# Nanobody side chains at the surface of a cupin domain

This site on a cupin type-2 domain-containing protein poses a mixed chemical problem. Its strands present greasy methionines alongside a charged arginine, while its loops offer hydroxyls, amides and acids. A binder has to cover the nonpolar surface and still give the polar groups suitable partners.

All structures and binding outcomes here are computed predictions, and none was measured in an experiment.

Target sequence: MKQSLHEIPSTPLQAGEGASMQMLISSQTAPHFAMRKFVIKKEGFMPFHTNTVEHEQYVLKGKARVRMGDESFIAQKDDILFIPAGVAHSYHVIGDEDYEFLCLVPNQEDTIAMVKTGGQGCGC

Starting nanobody: QLQLVESGGGLVQAGGSMRLSCAASRNFLIQYMGWHRQAPGKQRELVAKIFGGKLNYADSVKGRFTISRDNTKNTVYLQMNSLKVEDTAVYYCAASIDPMIGPYWGQGTQVTVSS

Structure prediction before any mutation:
Amino acid sequence: MKQSLHEIPSTPLQAGEGASMQMLISSQTAPHFAMRKFVIKKEGFMPFHTNTVEHEQYVLKGKARVRMGDESFIAQKDDILFIPAGVAHSYHVIGDEDYEFLCLVPNQEDTIAMVKTGGQGCGC
Amino acid sequence: QLQLVESGGGLVQAGGSMRLSCAASRNFLIQYMGWHRQAPGKQRELVAKIFGGKLNYADSVKGRFTISRDNTKNTVYLQMNSLKVEDTAVYYCAASIDPMIGPYWGQGTQVTVSS
């Protein structure tokens, strides 16, 4: 099966700002994991949260400040991220480009929980 | 925008059978599809779901209801056999593309089981 990215609808996320996702390969086709593409618009973010499944990510474009557990770093084009199940993470886009990445997750039920960042008045 | 279209509800006598259908927009790939129901005065409850080829049923319908899907039509079915008056409810189709994109719900279809 072959499909072009422009044929796949983009759907806004319910959390964060400027974030959207395209489901590229789902459990309807592949038995073990799903492939998704995320875009977070310039100046956008995804809030600090946990998932009950691990994430494997490849950064396609742009730069973001990523918080992963107790660490923070800049992720940019051609960086590879592994987020273990249960580890809280967030993305805040920096610079003048959108942040885009591929994300692979296992085809398992996934529970998302928003995480208090410990600061008062954060945009979460 | 993902759209869900339900059909197949109505009135049926106890002991009878009924099949519900829910078609999702063809251009979306769906991770989860399922059926929930809400009886008068009760909370909405899961009836049956499909995720990654795994099927789950509420205990109250196990052995009587069967969920299935046709990925070529992006459609999920609920075959309801041996219907009881207690199965009377509005049945809702639910679908999810991703947990970060909240579930989408159909408008609901009334199923009424008369004694």
């Amino acid at each position: 099966m072959k499909q072009s990215l422009h044929e796949i609808p983009s759907t806004p996320l319910q959390a964060g700002e400027g974030a959207s996702m395209q489901m590229l390969i789902s459990s309807q086709t592949a038995p073990h994991f799903a492939m998704r593409k995320f875009v977070i618009k310039k100046e956008g973010f995804m809030p600090f949260h946990t998932n009950t499944v691990e994430h494997e990510q490849y950064v396609l474009k742009g730069k973001a400040r990523v918080r992963m557990g107790d660490e923070s770093f800049i992720a940019q084009k051609d960086d590879i991220l592994f987020i273990p199940a249960g580890v809280a993470h967030s993305y805040h886009v920096i610079g003048d480009e959108d942040y885009e990445f591929l994300c692979l997750v296992p085809n398992q039920e996934d529970t998302i929980a928003m995480v208090k960042t410990g600061g008062q008045g954060c945009g979460c | 925008q993902l759209q869900l279209v339900e059909s197949g509800g109505g009135l049926v006598q106890a002991g009878g059978s009924m099949r519900l259908s829910c078609a999702a927009s063809r251009n979306f790939l769906i991770q989860y599809m399922g059926w929930h129901r809400q009886a008068p005065g009760k909370q909405r409850e899961l009836v049956a779901k499909i995720f990654g080829g795994k099927l789950n049923y509420a205990d109250s319908v196990k052995g009587r209801f069967t969920i299935s899907r046709d990925n070529t039509k992006n459609t999920v079915y609920l075959q309801m056999n041996s219907l009881k008056v207690e199965d009377t409810a509005v049945y809702y189709c639910a679908a999810s593309i991703d947990p970060m994109i909240g579930p989408y719900w159909g408008q609901g279809t009334q199923v009424t089981v008369s004694s």

Residues are numbered sequentially along each chain, without an antibody numbering scheme. Each step makes a swap in the running best and is compared with it, and a swap is carried forward only where this is stated.

## The middle of CDR1 and of CDR3

Q: Step 1 is Q31I, which puts a branched hydrocarbon in place of an amide in CDR1. What happens?

A: The modelled interaction gets much weaker. The binder's Gln31 lies against target Met23 and Ser26, and hydrogen bonds to target Ser27 and Asn107. Isoleucine might suit the methionine, but its side chain cannot form hydrogen bonds. That is a likely cause, although the variant has no reliable modelled position in which to check it.

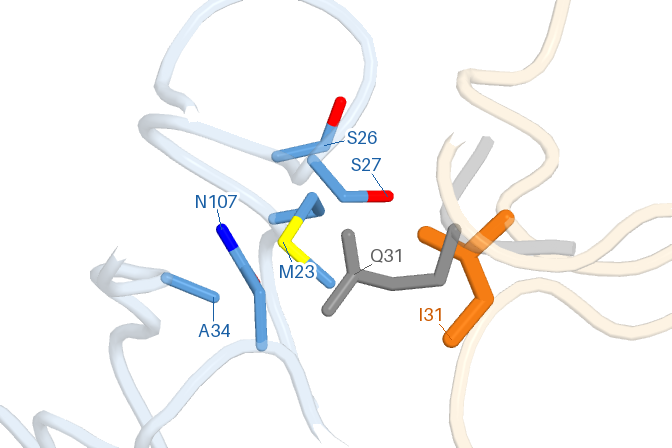
Q31I, with the old side chain in gray, the new one in orange, and target Met23, Ser26, Ser27 and Asn107 in blue. In every panel, a dashed line is a polar contact in that particular model; the discussion ignores those that don't recur across predictions.

Q: Step 2 brings an acid into CDR3 with P99D. How does the design respond?

A: It is predicted to bind more weakly. The binder's Pro99 rests against target Asp110 and Ile112, while the placement of the aspartate variant is uncertain. The swap removes a ring that restrains the backbone and may bring like charges together, and either could contribute.

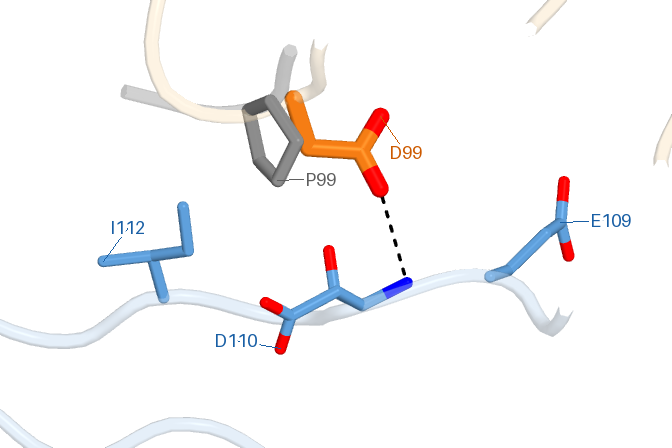
P99D beside target Glu109, Asp110 and Ile112.

Q: What does M100L, an exchange of nonpolar side chains in CDR3, do in step 3?

A: Predicted binding is about the same, so methionine stays. The binder's Met100 touches target Leu13 and Ile112 and shares a main-chain hydrogen bond with target Gln14. Leucine keeps the Ile112 contact and trades the others for target Phe38, which suggests some freedom in how a nonpolar group sits here.

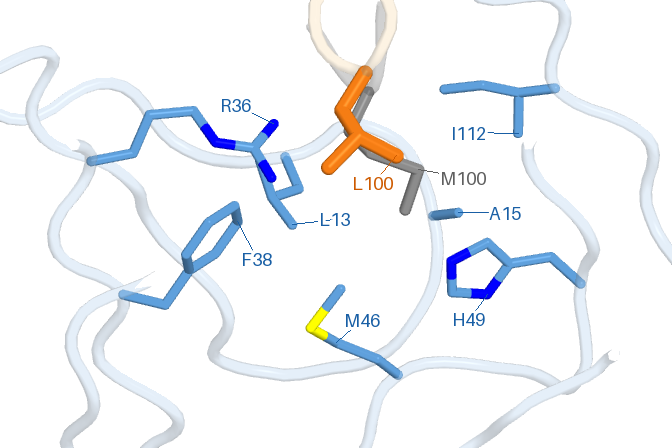
M100L among target Leu13, Phe38, His49 and Ile112.

Q: Step 4 tries I101Y, placing an aromatic ring in CDR3. What is the effect?

A: The predicted effect is strongly negative. The binder's Ile101 nestles against target Thr11, Leu13 and Met21, a largely nonpolar patch. No dependable arrangement emerges for the tyrosine variant, but its long, flat ring and hydroxyl may fit poorly where a compact hydrocarbon sat.

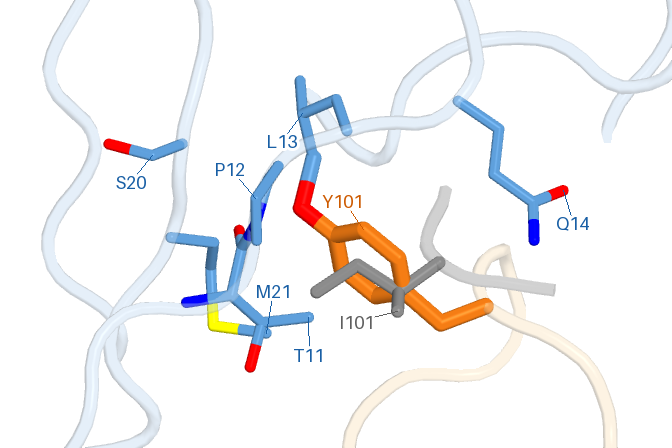
I101Y with target Thr11, Leu13, Gln14 and Met21.

Q: In step 5, Q31D gives CDR1 a short, charged side chain. How does it fare?

A: This variant is a far poorer predicted binder, and it cannot be placed on the target with confidence. Aspartate is shorter than glutamine and lacks its amide hydrogen donor. It probably cannot reproduce the bonding to target Ser27 and Asn107, so polarity alone seems insufficient.

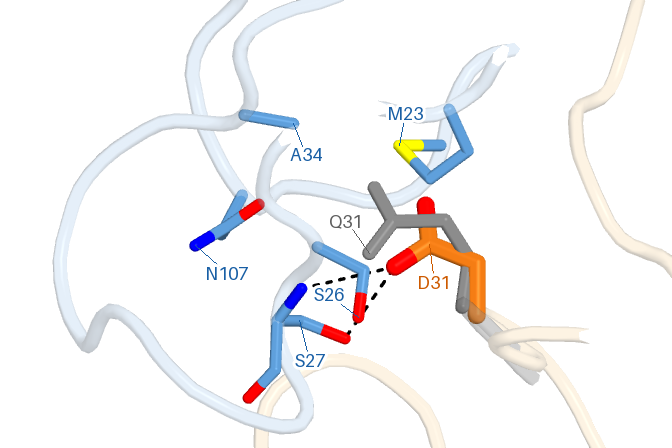
Q31D near target Met23, Ser26, Ser27 and Asn107.

## Nonpolar CDR1 residues and the Asp–Pro pair of CDR3

Q: Step 6 enlarges a CDR1 side chain with L29F. What follows?

A: The design is predicted to bind more tightly and becomes the running best. The binder's Leu29 touches only target Met23, whereas Phe29 also reaches target Gln3, Ile8 and Leu24. The broader ring plausibly covers nonpolar surface that leucine leaves open. The gain comes even though binder Met100 loses its main-chain hydrogen bond to target Gln14.

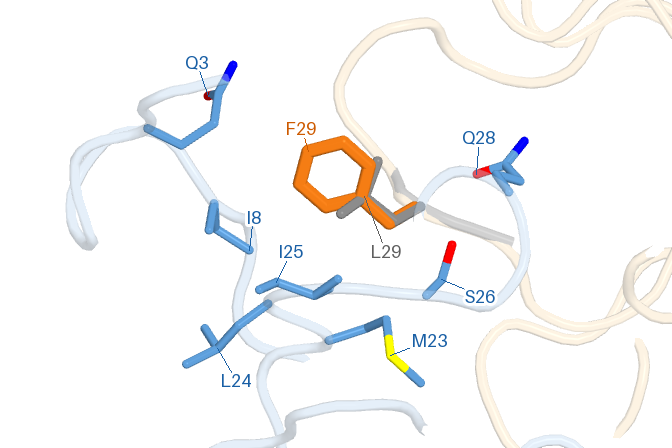
L29F with target Gln3, Ile8, Met23 and Leu24.

Q: With Phe29 now in the binder, what does P99H do to CDR3 in step 7?

A: It is predicted to weaken binding greatly. In the running best, Pro99 leans on target Asp110, and the histidine variant gives no trustworthy geometry. Since both aspartate and histidine do worse, charge repulsion cannot be the whole explanation. Proline's compact shape and its hold on the loop are a more likely common factor.

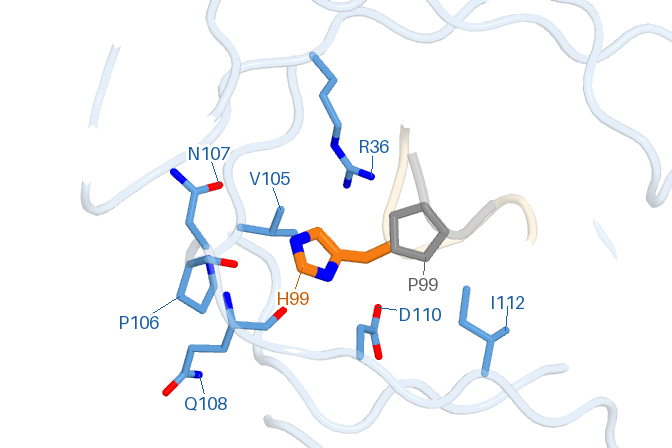
P99H amid target Arg36, Asn107, Asp110 and Ile112.

Q: Step 8, D98F, exchanges a CDR3 acid for an aromatic ring. What is the result?

A: Predicted binding becomes much weaker. The binder's Asp98 forms a salt bridge with target Arg36 and lies against target Met21 and Met23. Phenylalanine could in principle suit the methionines, but it adds bulk and cannot form the salt bridge. Where this variant would sit is unresolved.

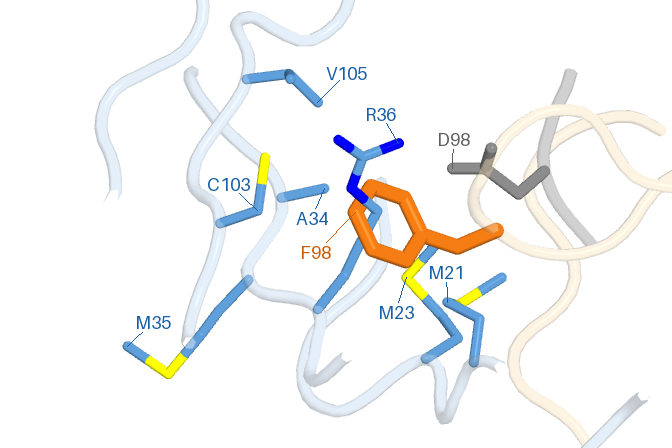
D98F laid onto the earlier design's pose, with target Met21, Met23 and Arg36.

Q: Step 9 uses D98N, an amide of nearly the same size as the acid. How does that compare?

A: The modelled interaction is far weaker than that of the running best, and the complex is again uncertain. Asparagine keeps the shape of aspartate while dropping its charge, so bulk is an unlikely cause. Both swaps at this position point to the charge pairing with target Arg36.

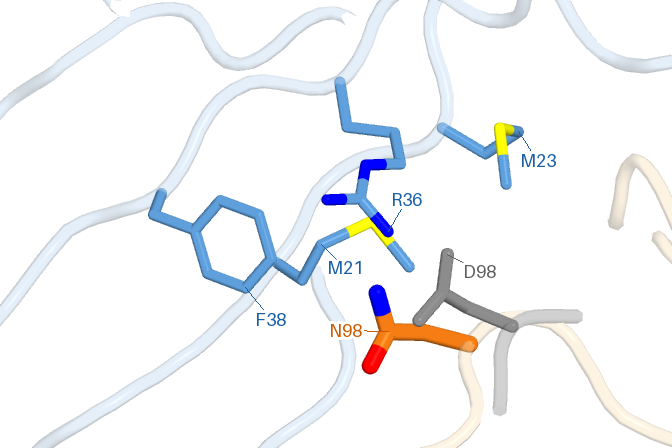
D98N beside target Met21, Met23, Arg36 and Phe38.

Q: What comes of I30S in step 10, which puts a small hydroxyl side chain in CDR1?

A: The predicted effect is large and negative. The binder's Ile30 hydrogen bonds to target Ser26 and Gln28 through its backbone, which serine also has. Those contacts do not explain the loss, and the variant offers no reliable structure to inspect.

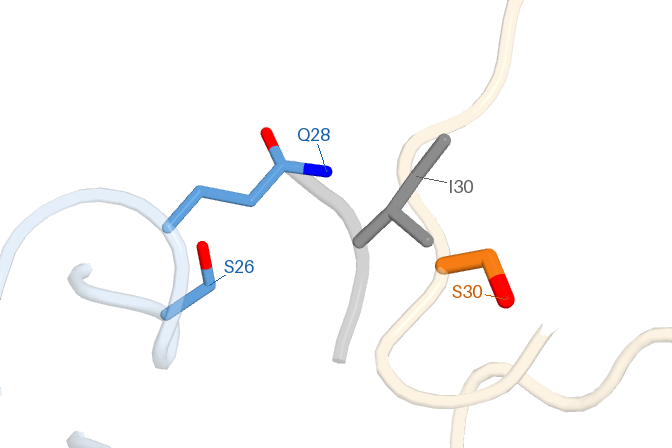
I30S next to target Ser26 and Gln28.

Q: Step 11 puts a long, positive side chain at the same position with I30K. What does that do?

A: It makes a much poorer predicted binder, with no settled position on the target. Serine and lysine differ widely in size, yet both give up a branched hydrocarbon. Isoleucine may help shape CDR1 so that its backbone can meet target Ser26 and Gln28.

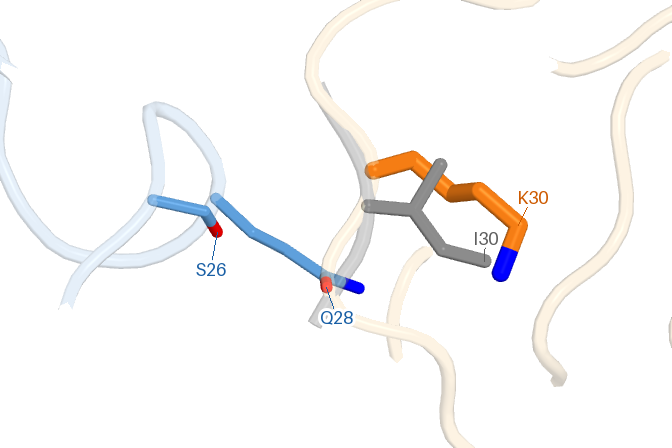
I30K with target Ser26 and Gln28.

## Along CDR3 and the far end of CDR1

Q: Step 12 is Y104Q, from ring to amide at the end of CDR3. Which way does it go?

A: The modelled interaction gets stronger, and Y104Q joins L29F in the running best. The binder's Tyr104 only grazes target Thr11, and Gln104 makes no consistent contact with the target. The contacts leave this improvement unexplained.

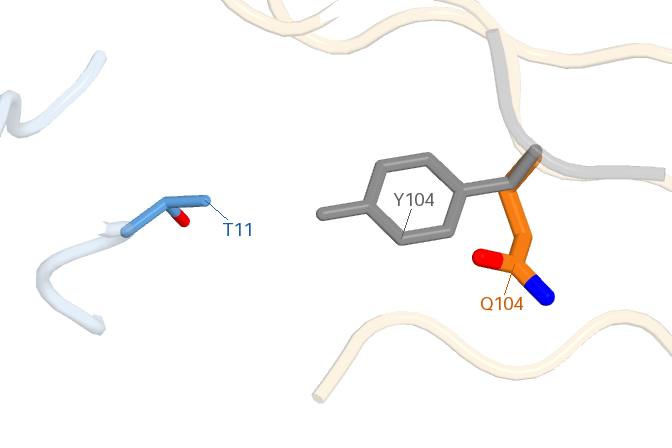
Y104Q and target Thr11.

Q: In step 13, Q31N shortens the CDR1 amide by one carbon. What happens?

A: The design is predicted to bind far more weakly. The binder's Asn31 still touches target Met23 and Ser26 and bonds to target Ser27, but the hydrogen bond to target Asn107 is gone. A new backbone bond from binder Ile101 to target Gln14 does not make up the difference. Glutamine's reach appears to matter along with its amide.

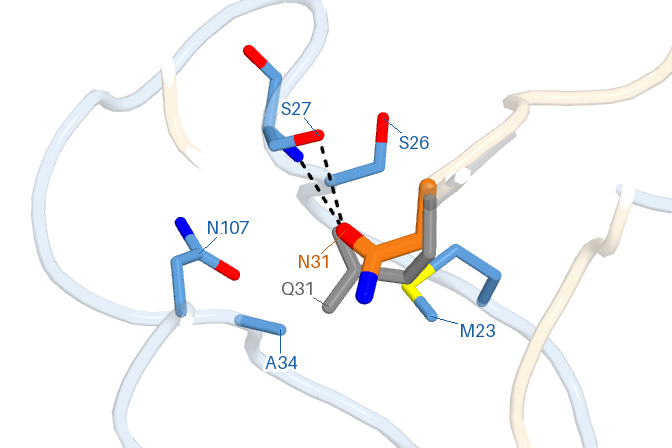
Q31N among target Met23, Ser26, Ser27 and Asn107.

Q: How does I30V, a smaller branched residue in CDR1, perform in step 14?

A: The predicted effect is neutral, and isoleucine is retained. The binder's Val30 preserves the backbone bonds to target Ser26 and Gln28 and also rests against the latter. Unlike serine and lysine, valine shares isoleucine's nonpolar character and its branching next to the backbone, which supports a role in shaping the loop.

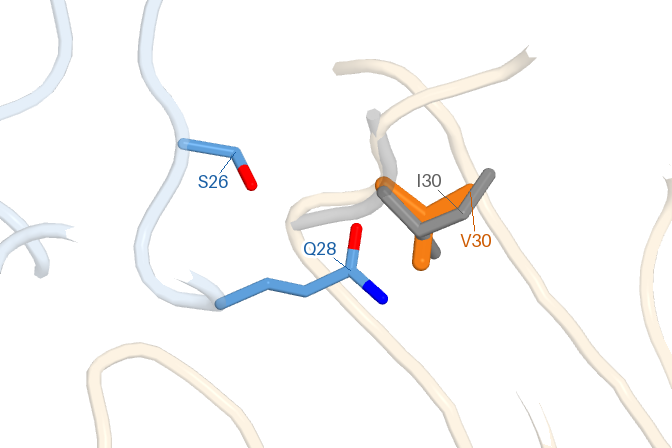
I30V alongside target Ser26 and Gln28.

Q: Step 15 makes a CDR3 residue small and polar with I101S. What is the outcome?

A: The swap is predicted to weaken binding sharply. In the running best, Ile101 covers target Thr11 and Met21, while the serine variant cannot be positioned reliably. With tyrosine and serine both faring badly, this spot seems to need a medium-sized hydrocarbon.

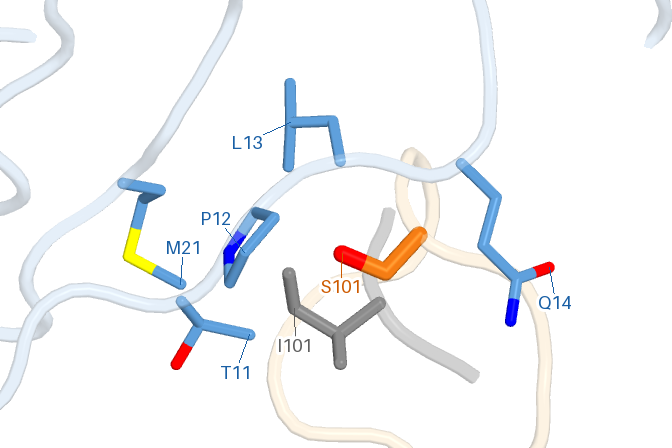
I101S near target Thr11, Leu13, Gln14 and Met21.

Q: Step 16 trims a carbon from CDR3 with I97V. What does it change?

A: Modelled binding is essentially unchanged, and the swap is not kept. Like isoleucine, the binder's Val97 touches target Met23. Elsewhere, binder Gln31 loses its backbone bond to target Ser27, and binder Phe51 and Met100 part from target Asn107 and Leu13, respectively. A lost contact does not always change the predicted outcome.

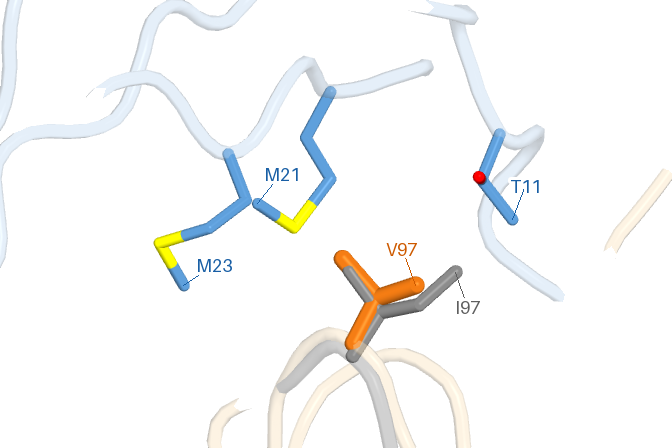
I97V with target Thr11, Met21 and Met23.

Q: In step 17, Y32K replaces a CDR1 ring with a flexible amine. How does the design do?

A: It is a better predicted binder, and Y32K is carried forward. The binder's Tyr32 has no lasting contact with the target, whereas Lys32 forms a salt bridge with target Glu109, an acid that also pairs with binder Lys49. That added attraction is the likely benefit. Binder Phe51 also gains contact with target Ser27, and the backbone of binder Ile101 bonds to target Gln14.

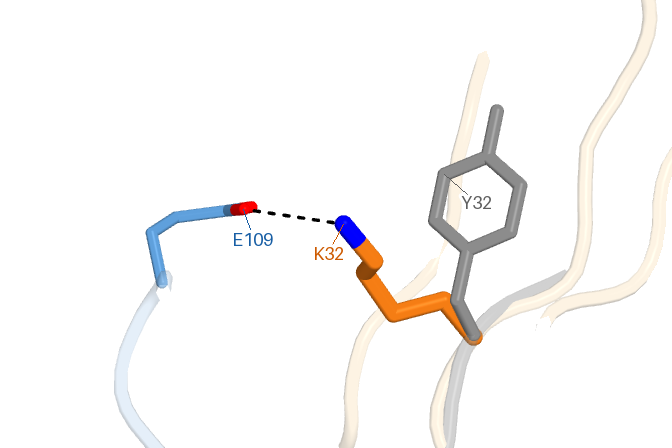
Y32K beside target Glu109.

Q: Step 18 applies Q31D to the updated running best. What does it do in this setting?

A: The modelled interaction again gets much weaker. This time the contacts can be read: binder Asp31 still bonds to target Ser27, but loses the bond to that residue's backbone, the bond to target Asn107, and the contact with target Met23 and Ser26. Binder Asp98 also loses touch with target Met23. This fits a need for both the length and the amide of glutamine.

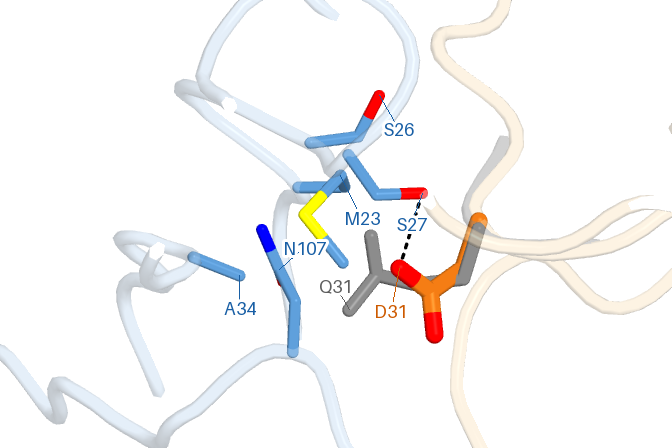
Q31D with target Met23, Ser26, Ser27, Ala34 and Asn107.

## The interface as a whole

The overall best design is L29F/Y32K/Y104Q. It is predicted to bind far more tightly than the starting nanobody, though confidence in its modelled interface is only moderate.

Final sequence: QLQLVESGGGLVQAGGSMRLSCAASRNFFIQKMGWHRQAPGKQRELVAKIFGGKLNYADSVKGRFTISRDNTKNTVYLQMNSLKVEDTAVYYCAASIDPMIGPQWGQGTQVTVSS

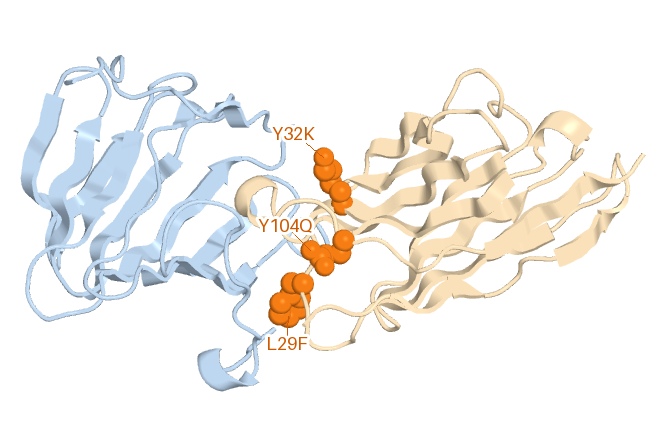
The whole final complex, with the target in pale blue, the binder in pale orange, and the L29F/Y32K/Y104Q side chains as orange spheres.

The predictions favor a binder that grips this target through CDR1 and CDR3. In CDR1, they favor phenylalanine at position 29 to cover the patch around target Ile8 and Met23, and isoleucine or valine at 30. Glutamine is preferred at 31, where it spans target Ser27 and Asn107, and lysine at 32, opposite target Glu109.

In CDR3, they favor aspartate at 98 to pair with target Arg36, proline at 99, and isoleucine at 101 against target Thr11 and Met21. Binder positions 97 and 100 tolerate the similar nonpolar residues tried, and glutamine is preferred to tyrosine at 104 for no evident reason.

The changes to avoid, on these predictions, are shortening or removing the amide at binder position 31, neutralizing the acid at 98, replacing the proline at 99, and putting polar or much larger side chains in place of the branched hydrocarbons at 30 and 101.